The target is an acylphosphatase-like domain-containing protein from Methanotrichaceae.

Target sequence: MKRKIEIIGPKVHGVGYRYFLMNQAMFMGVNGFAAQNQLGKNGQQEVWVIIEGSKGPLDAFSTFAQTKRPDDAEVSDVIIKDFEGFVPRMVDFALILTAGQIVKAIPIIQEIKGHTAETAESLREDRLVRMERDIQAIKARLGMP

Starting minibinder sequence: MKELEKFFSKLNSEQLYRIMRAIVAVLEPGENFSKEELEELIEIYERAKERFRRIAGRDQEEKFRLVEREFEDLLEEYEELSSQ

Predicted starting complex, target first:
């Protein structure tokens, strides 16, 4: 069984939604999972999720997605549809998220090395420390060294 | 890019293939990626492909050709949409 869930609102990007959803899907025993930010219309943002698994876990996750939010999220609508495409395995999508954090960190590191004195470095170091912590948490869940 | 290469160097060829397949799966139903998000997905795919091509056996060539064709077709579609 496969579903697509569209989460639409004024503020659904930059609030940790993809990690929030993936963690709960993993806990509920959802076998396939991917989530991605999309550009919305009329000042709205969108996060879509595709899931694959048994009806029970998918129903539980769908109810969670309709009723729970990251703290700072502003949601207008949650739309659930049938899905016919390929759904990645949860563990494979988690590797994409980890790789994405590494890609995002590279420009920050290069900027620090290129020009910047200690003041700008300290502000960016807090961000890099949080990114590294997130990467290590994902690696631990996947059993990576 | 050494950190991304280091990350992929810890993966076997089957895991790298699954990353490429998963990128295609994310791109296919998506319509309105920001430029930054699209470029990130492409970068991840290309780095995984580079490592995959170094370590994959001959028995994996057909599935690689299939995923690569799908990826290229999707990129062409995104380029056409952005040109409109």
């Amino acid at each position: 069984m496969k579903r697509k869930i569209e989460i639409i609102g004024p503020k659904v990007h930059g609030v940790g939604y993809r990690y929030f959803l993936m963690n709960q899907a993993m806990f509920m025993g959802v076998n396939g999972f991917a989530a991605q930010n999309q550009l919305g219309k009329n000042g709205q943002q969108e996060v879509w999720v595709i899931i694959e698994g048994s009806k029970g876990p998918l129903d539980a996750f769908s109810t969670f997605a309709q009723t729970k939010r990251p703290d700072d999220a502003e949601v207008s609508d949650v739309i659930i549809k049938d899905f016919e495409g390929f759904v990645p395995r949860m563990v494979d999508f988690a590797l994409i998220l980890t790789a994405g954090q590494i890609v995002k960190a590279i420009p920050i590191i290069q900027e620090i090395k290129g020009h910047t004195a200690e003041t700008a470095e300290s502000l960016r170091e807090d961000r890099l420390v949080r990114m590294e912590r997130d990467i290590q948490a994902i690696k631990a869940r996947l059993g990576m060294p | 890019m050494k950190e991304l290469e280091k990350f992929f160097s810890k993966l076997n060829s089957e895991q790298l293939y699954r990353i490429m397949r998963a990128i295609v799966a994310v791109l296919e139903p998506g319509e309105n990626f920001s430029k930054e998000e699209l470029e990130e997905l492409i970068e991840i795919y290309e780095r995984a492909k580079e490592r995959f091509r170094r370590i994959a056996g001959r028995d994996q060539e057909e599935k690689f050709r299939l995923v690569e064709r799908e990826f290229e077709d999707l990129l062409e579609e995104y380029e056409e949409l952005s040109s409109q």

All structures and binding effects here are computed, and only experiments could confirm them.

## Round 1: Leu4 and Ala22

What do Leu4Tyr and Ala22Ile do together? They bring a large predicted loss. In the starting binder, Leu4 on helix 1 lies against the target's Ala99 and Ile102, and Ala22 on helix 2 against its Pro88. The variant cannot be placed reliably. Both swaps add bulk, so crowding is plausible, but either could be responsible.

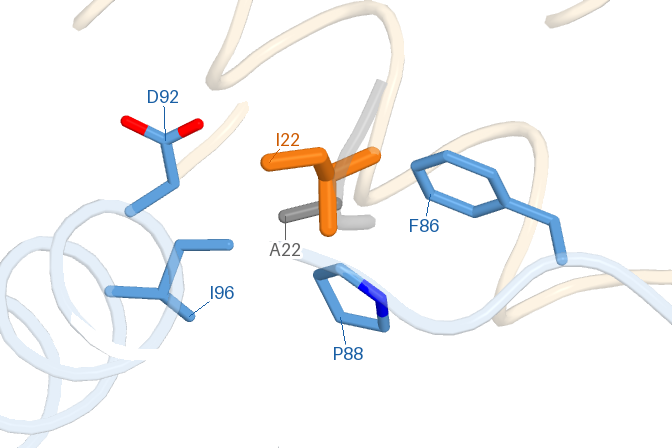
Ala22Ile, with the old side chain in gray, the new in orange, and target Phe86, Pro88, Asp92 and Ile96 in blue. Only one of the repeated predictions is pictured each time, with dashes for its possible hydrogen bonds; the text follows the consensus of the predictions, so the two can differ.

## Round 2: Asn32

How does Asn32Met fare? Predicted binding is weaker. This loop position keeps its packing and backbone hydrogen bond with target Leu39, but loses its bond to target Gln38, as does the binder's Glu31. Glu31 gains a salt bridge to target Lys4, while binder Glu40 loses one to target Lys104. The loop may prefer a small polar residue here.

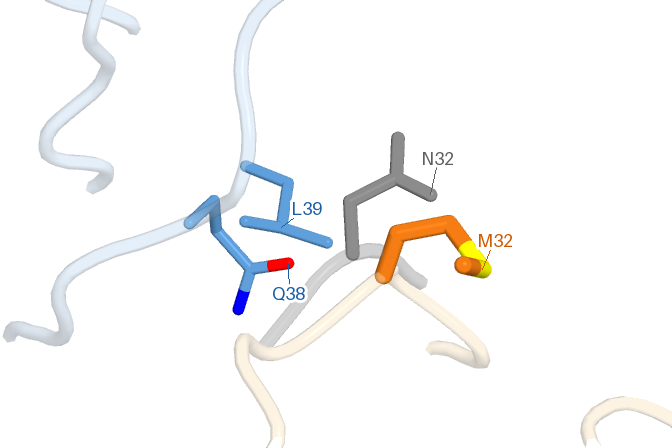
Asn32Met beside target Gln38 and Leu39.

## Round 3: Glu3 and Ser34

What comes of Glu3Ala with Ser34Asp? The ranking hardly moves. Binder position 3 only grazes target Ile102 either way. In the loop, Ser34 rests on target Leu39, whereas aspartate merely brushes it and target Asn37, perhaps because a charge is a poor partner for leucine. The starting design stays.

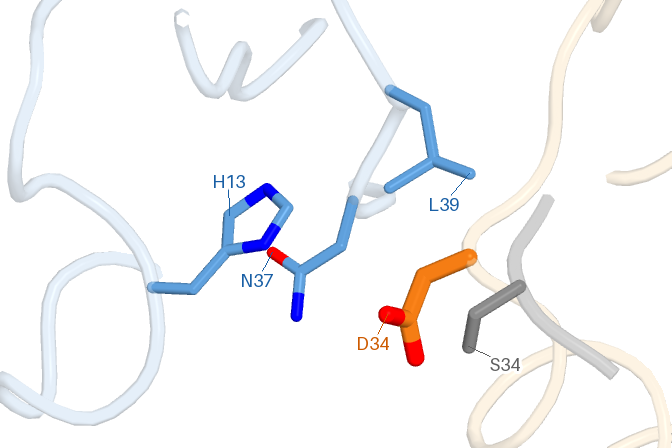
Ser34Asp near target His13, Asn37 and Leu39.

## Round 4: Phe33

Where does Phe33Met land? It outperforms the starting design in silico and becomes the best design so far. Both side chains lie against target Gln36, and the binder's Asn32 loses a hydrogen bond to target Gln38, so the contacts don't explain the gain. Flexible methionine may fit this loop site more easily than a rigid ring.

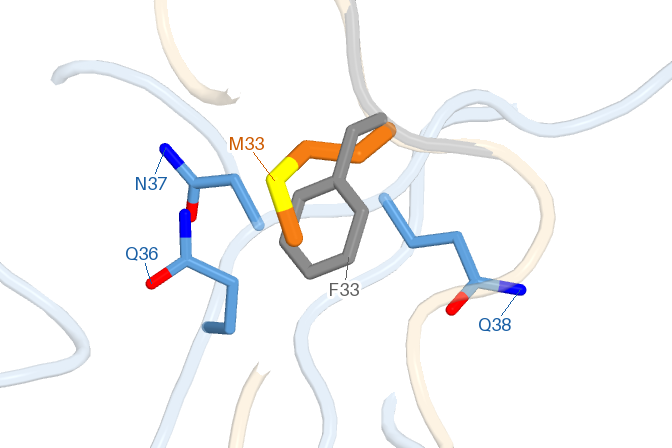
Phe33Met alongside target Gln36, Asn37 and Gln38.

## Round 5: Arg18

What happens with Arg18Val? It ranks far lower. The binder's Arg18, on helix 2, lies against the target's Arg89 and Asp92, forming a salt bridge with the aspartate despite the like charge nearby. With valine, no dependable binding arrangement emerges, suggesting that arginine's reach and charge matter.

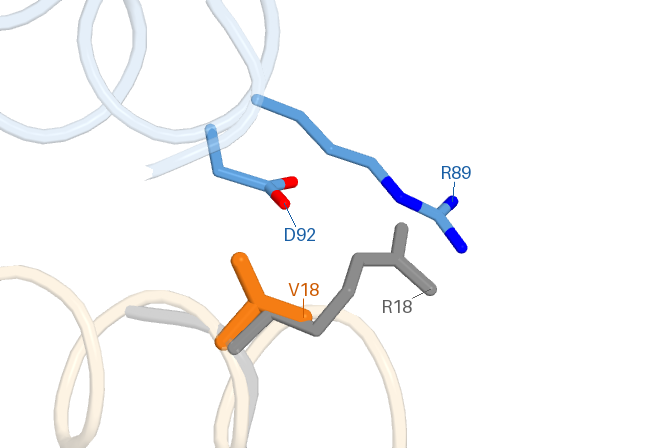
Arg18Val, overlaid on the earlier design's pose, with target Arg89 and Asp92.

## Round 6: Glu31

Does Glu31Leu make a difference? Predicted binding is essentially unchanged, and the swap is dropped. The binder's loop glutamate only skims target Gln38, and leucine finds no lasting partner. A hydrophobic side chain probably offers little with nothing to bury itself against.

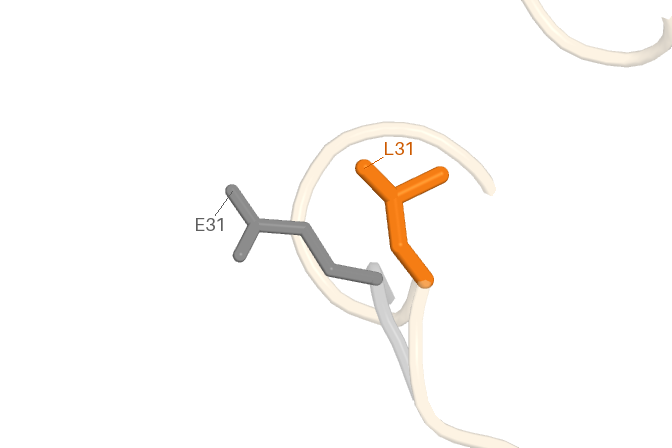
Glu31Leu, with no target residue close enough to draw.

## Round 7: Ile19

How does Ile19Arg compare with the best design so far? Predicted binding is much weaker. The binder's Ile19, on helix 2, makes a hydrophobic contact with target Leu95, and the arginine variant has no trustworthy pose. Burying a long, charged side chain there is probably costly.

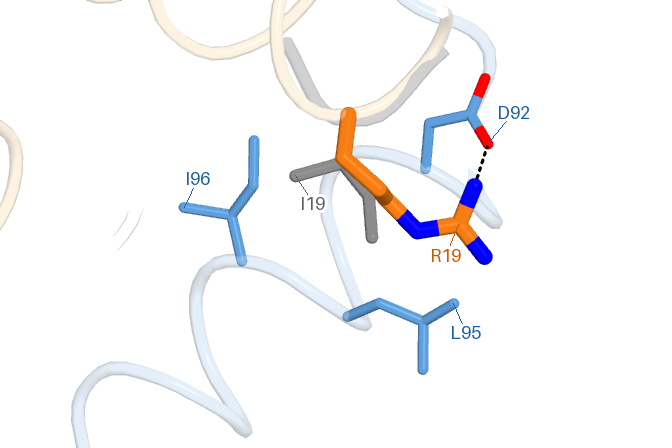
Ile19Arg among target Asp92, Leu95 and Ile96.

## Round 8: Gly30

What does Gly30Phe do? It ranks about level and is not kept. The binder's loop glycine scarcely reaches target Gln38 and Trp48, while phenylalanine presses against both, plus Ala35, Gln36 and Ile50. But the binder shifts, and its Val26 and Pro29 leave Trp48. The new packing seems only to replace the old.

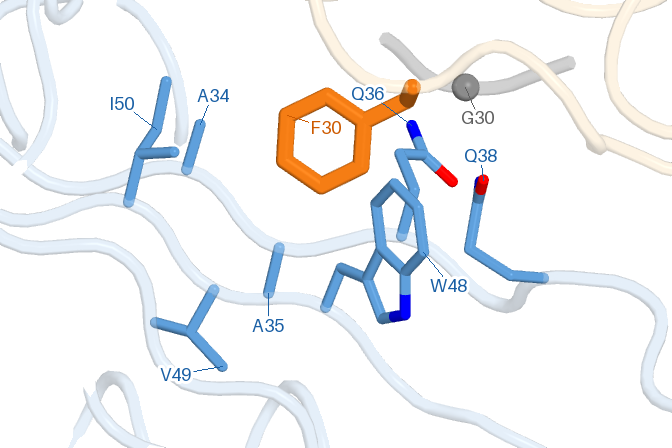
Gly30Phe with target Ala35, Gln36, Gln38, Trp48 and Ile50.

## Round 9: Asn32

How does Asn32Met do with Met33 next door? The result is again a predicted loss. Methionine keeps the backbone pairing with target Leu39 and gains a backbone bond to target Gln38, but cannot make asparagine's side-chain hydrogen bond to the Leu39 backbone. Binder Val26, Pro29 and Ser34 also lose contacts. The details differ from round 2, yet both results suggest that asparagine helps seat the loop.

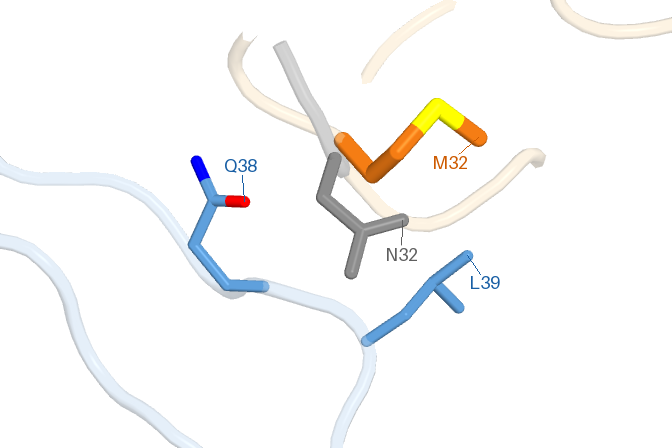
Asn32Met by target Gln38 and Leu39, with the old binder overlaid on the new pose.

## Round 10: Val26

What is the effect of Val26Ile? It gives a predicted gain and is carried forward. On binder helix 2, isoleucine meets the same target residues as valine: Gln36, Trp48 and Phe93. Its extra carbon may fill this largely aromatic site more snugly, although binder Pro29 loses touch with target Phe83.

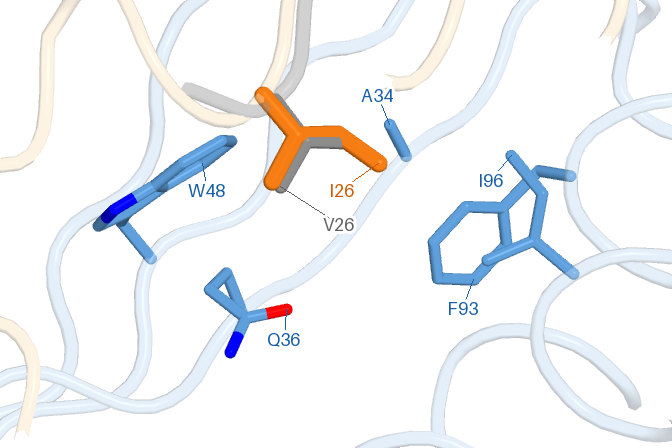
Val26Ile amid target Ala34, Gln36, Trp48, Phe93 and Ile96.

## Round 11: Phe7 and Glu31

How do Phe7Trp and Glu31His fare as a pair? They underperform badly in silico. On binder helix 1, tryptophan keeps phenylalanine's contacts with target Leu95, Thr98, Ala99 and Ile102, while histidine, like glutamate, only brushes target Gln38. The contacts don't account for the drop. The larger ring might fit poorly, but neither swap is tested alone.

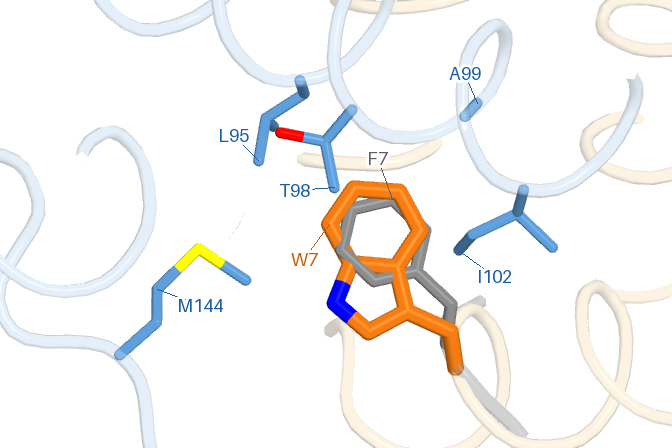
Phe7Trp against target Leu95, Thr98, Ala99 and Ile102.

## Round 12: Pro29 and Glu50

What follows from Pro29Ala with Glu50Asp? Predicted binding is stronger, and both swaps join the best design so far. At the end of binder helix 2, proline touches target Trp48. Alanine also reaches target Ile50 and Phe83, and its backbone hydrogen-bonds to target Lys4. Binder position 50, on helix 3, has no stable target contact either way. Closer seating of helix 2 is a plausible explanation, though the swaps are never separated.

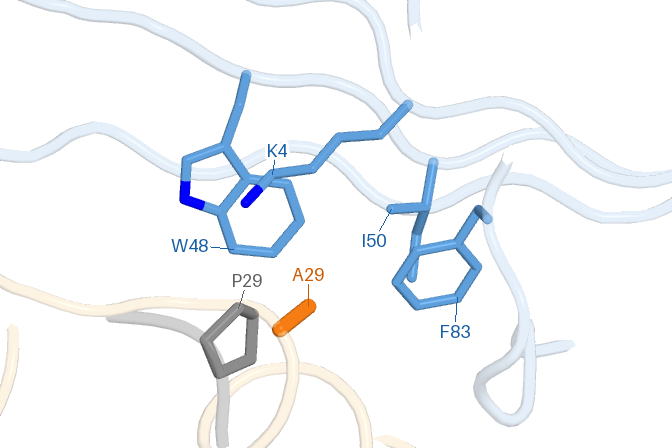
Pro29Ala with target Lys4, Trp48, Ile50 and Phe83.

## Round 13: Ser83

Does Ser83Ala change anything? The ranking holds steady, and serine stays. This position on binder helix 4 makes no lasting contact with the target as either residue, so losing the hydroxyl probably matters little.

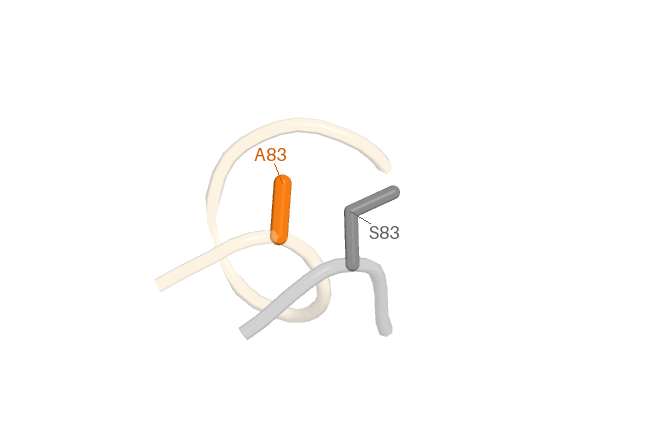
Ser83Ala, with no target residue near enough to show.

## Round 14: Ala25

Where does Ala25Ile rank? It comes out about even and is set aside. Both residues on binder helix 2 rest against target Phe86 and Pro88. Elsewhere, binder Glu37 gains a salt bridge to the target's Arg18, while binder Arg21 loses contact with Phe86. The site seems to accept extra bulk without rewarding it.

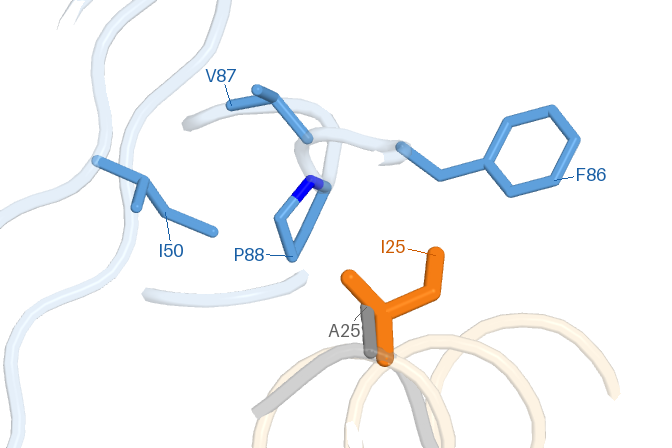
Ala25Ile next to target Ile50, Phe86, Val87 and Pro88.

## Round 15: Leu4 and Phe7

What about Leu4Ile with Phe7Leu? There is no clear predicted gain or loss, so neither is kept. Binder position 4 holds target Ile102 but lets go of Ala99, while position 7 retains only Ala99. Binder Glu3 now leans on Ile102, possibly compensating. Helix 1 appears to tolerate leaner hydrophobic packing.

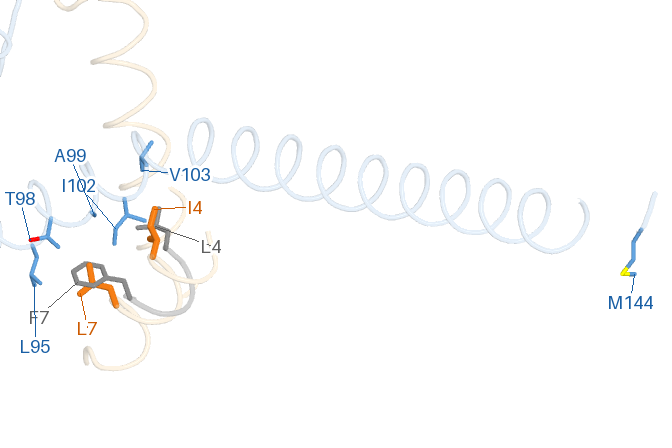
Leu4Ile and Phe7Leu facing target Leu95, Thr98, Ala99 and Ile102.

## Round 16: Ile19 and Ile42

How do Ile19Val and Ile42Val compare with the best design so far? They rank much the same and are not adopted. The binder's Val19 still meets target Leu95, and position 42, on helix 3, has no persistent target contact before or after. Unlike arginine, valine preserves the hydrophobic character of position 19, which may be what counts.

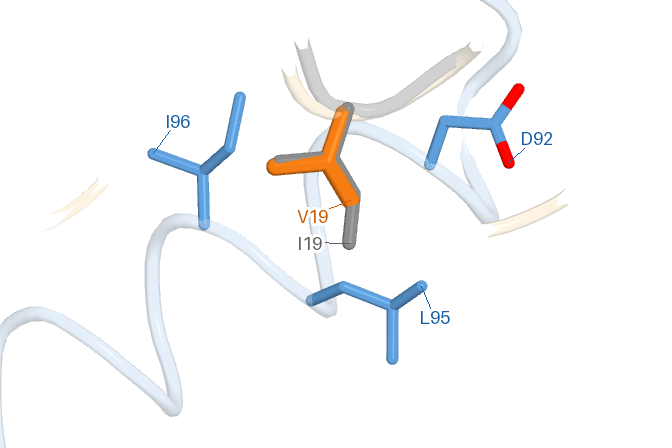
Ile19Val near target Asp92, Leu95 and Ile96.

## Round 17: Ile42

What does Ile42Val do alone? Predicted binding stays about where it was, so isoleucine remains. Neither side chain engages the target consistently. Binder Glu37 and Glu40 gain salt bridges to the target's Arg18 and Lys104, respectively, and Glu40 leaves target Val103, with no evident net benefit. This suggests that Ile19Val is also roughly neutral.

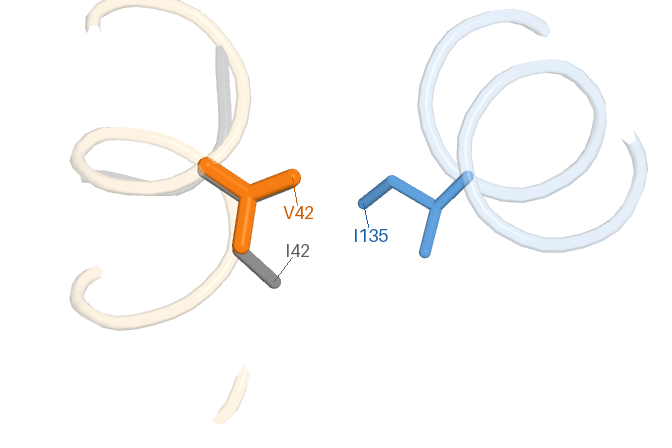
Ile42Val near target Ile135, with the old binder overlaid on the new pose.

## The resulting design

The best design overall comes from round 12 and carries Val26Ile, Pro29Ala, Phe33Met and Glu50Asp. It ranks far better than the start, with a confidently predicted interface.

Final sequence: MKELEKFFSKLNSEQLYRIMRAIVAILEAGENMSKEELEELIEIYERAKDRFRRIAGRDQEEKFRLVEREFEDLLEEYEELSSQ

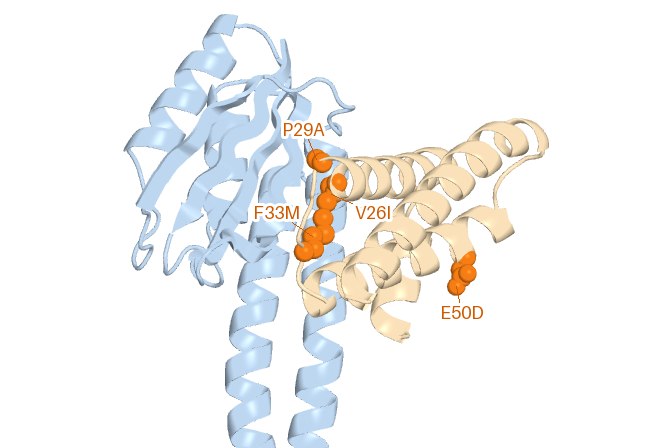
The final complex, with the target in pale blue, the binder in pale orange and the changed side chains as orange spheres.

## What this target wants

The predictions favor hydrophobic side chains of moderate size along binder helix 2: isoleucine at 26 against target Trp48 and Phe93, and isoleucine or valine at 19 against target Leu95. The best design has alanine at 22 by target Pro88 and at 29 by target Trp48, Ile50 and Phe83, though neither is tested in isolation. Binder positions 4 and 7 cover the target helix around Ala99 and Ile102, and tolerate some trimming.

Among polar contacts, the predictions favor arginine at binder position 18, paired with target Asp92, and asparagine at 32, bonded to the backbone of target Leu39. Next door, methionine at 33 is preferred to phenylalanine against target Gln36.

They disfavor valine at binder position 18, arginine at 19 and methionine at 32, along with the pairs Leu4Tyr with Ala22Ile and Phe7Trp with Glu31His. Extra bulk at 25 or 30 brings no predicted benefit, so a larger contact surface alone does not appear to be enough.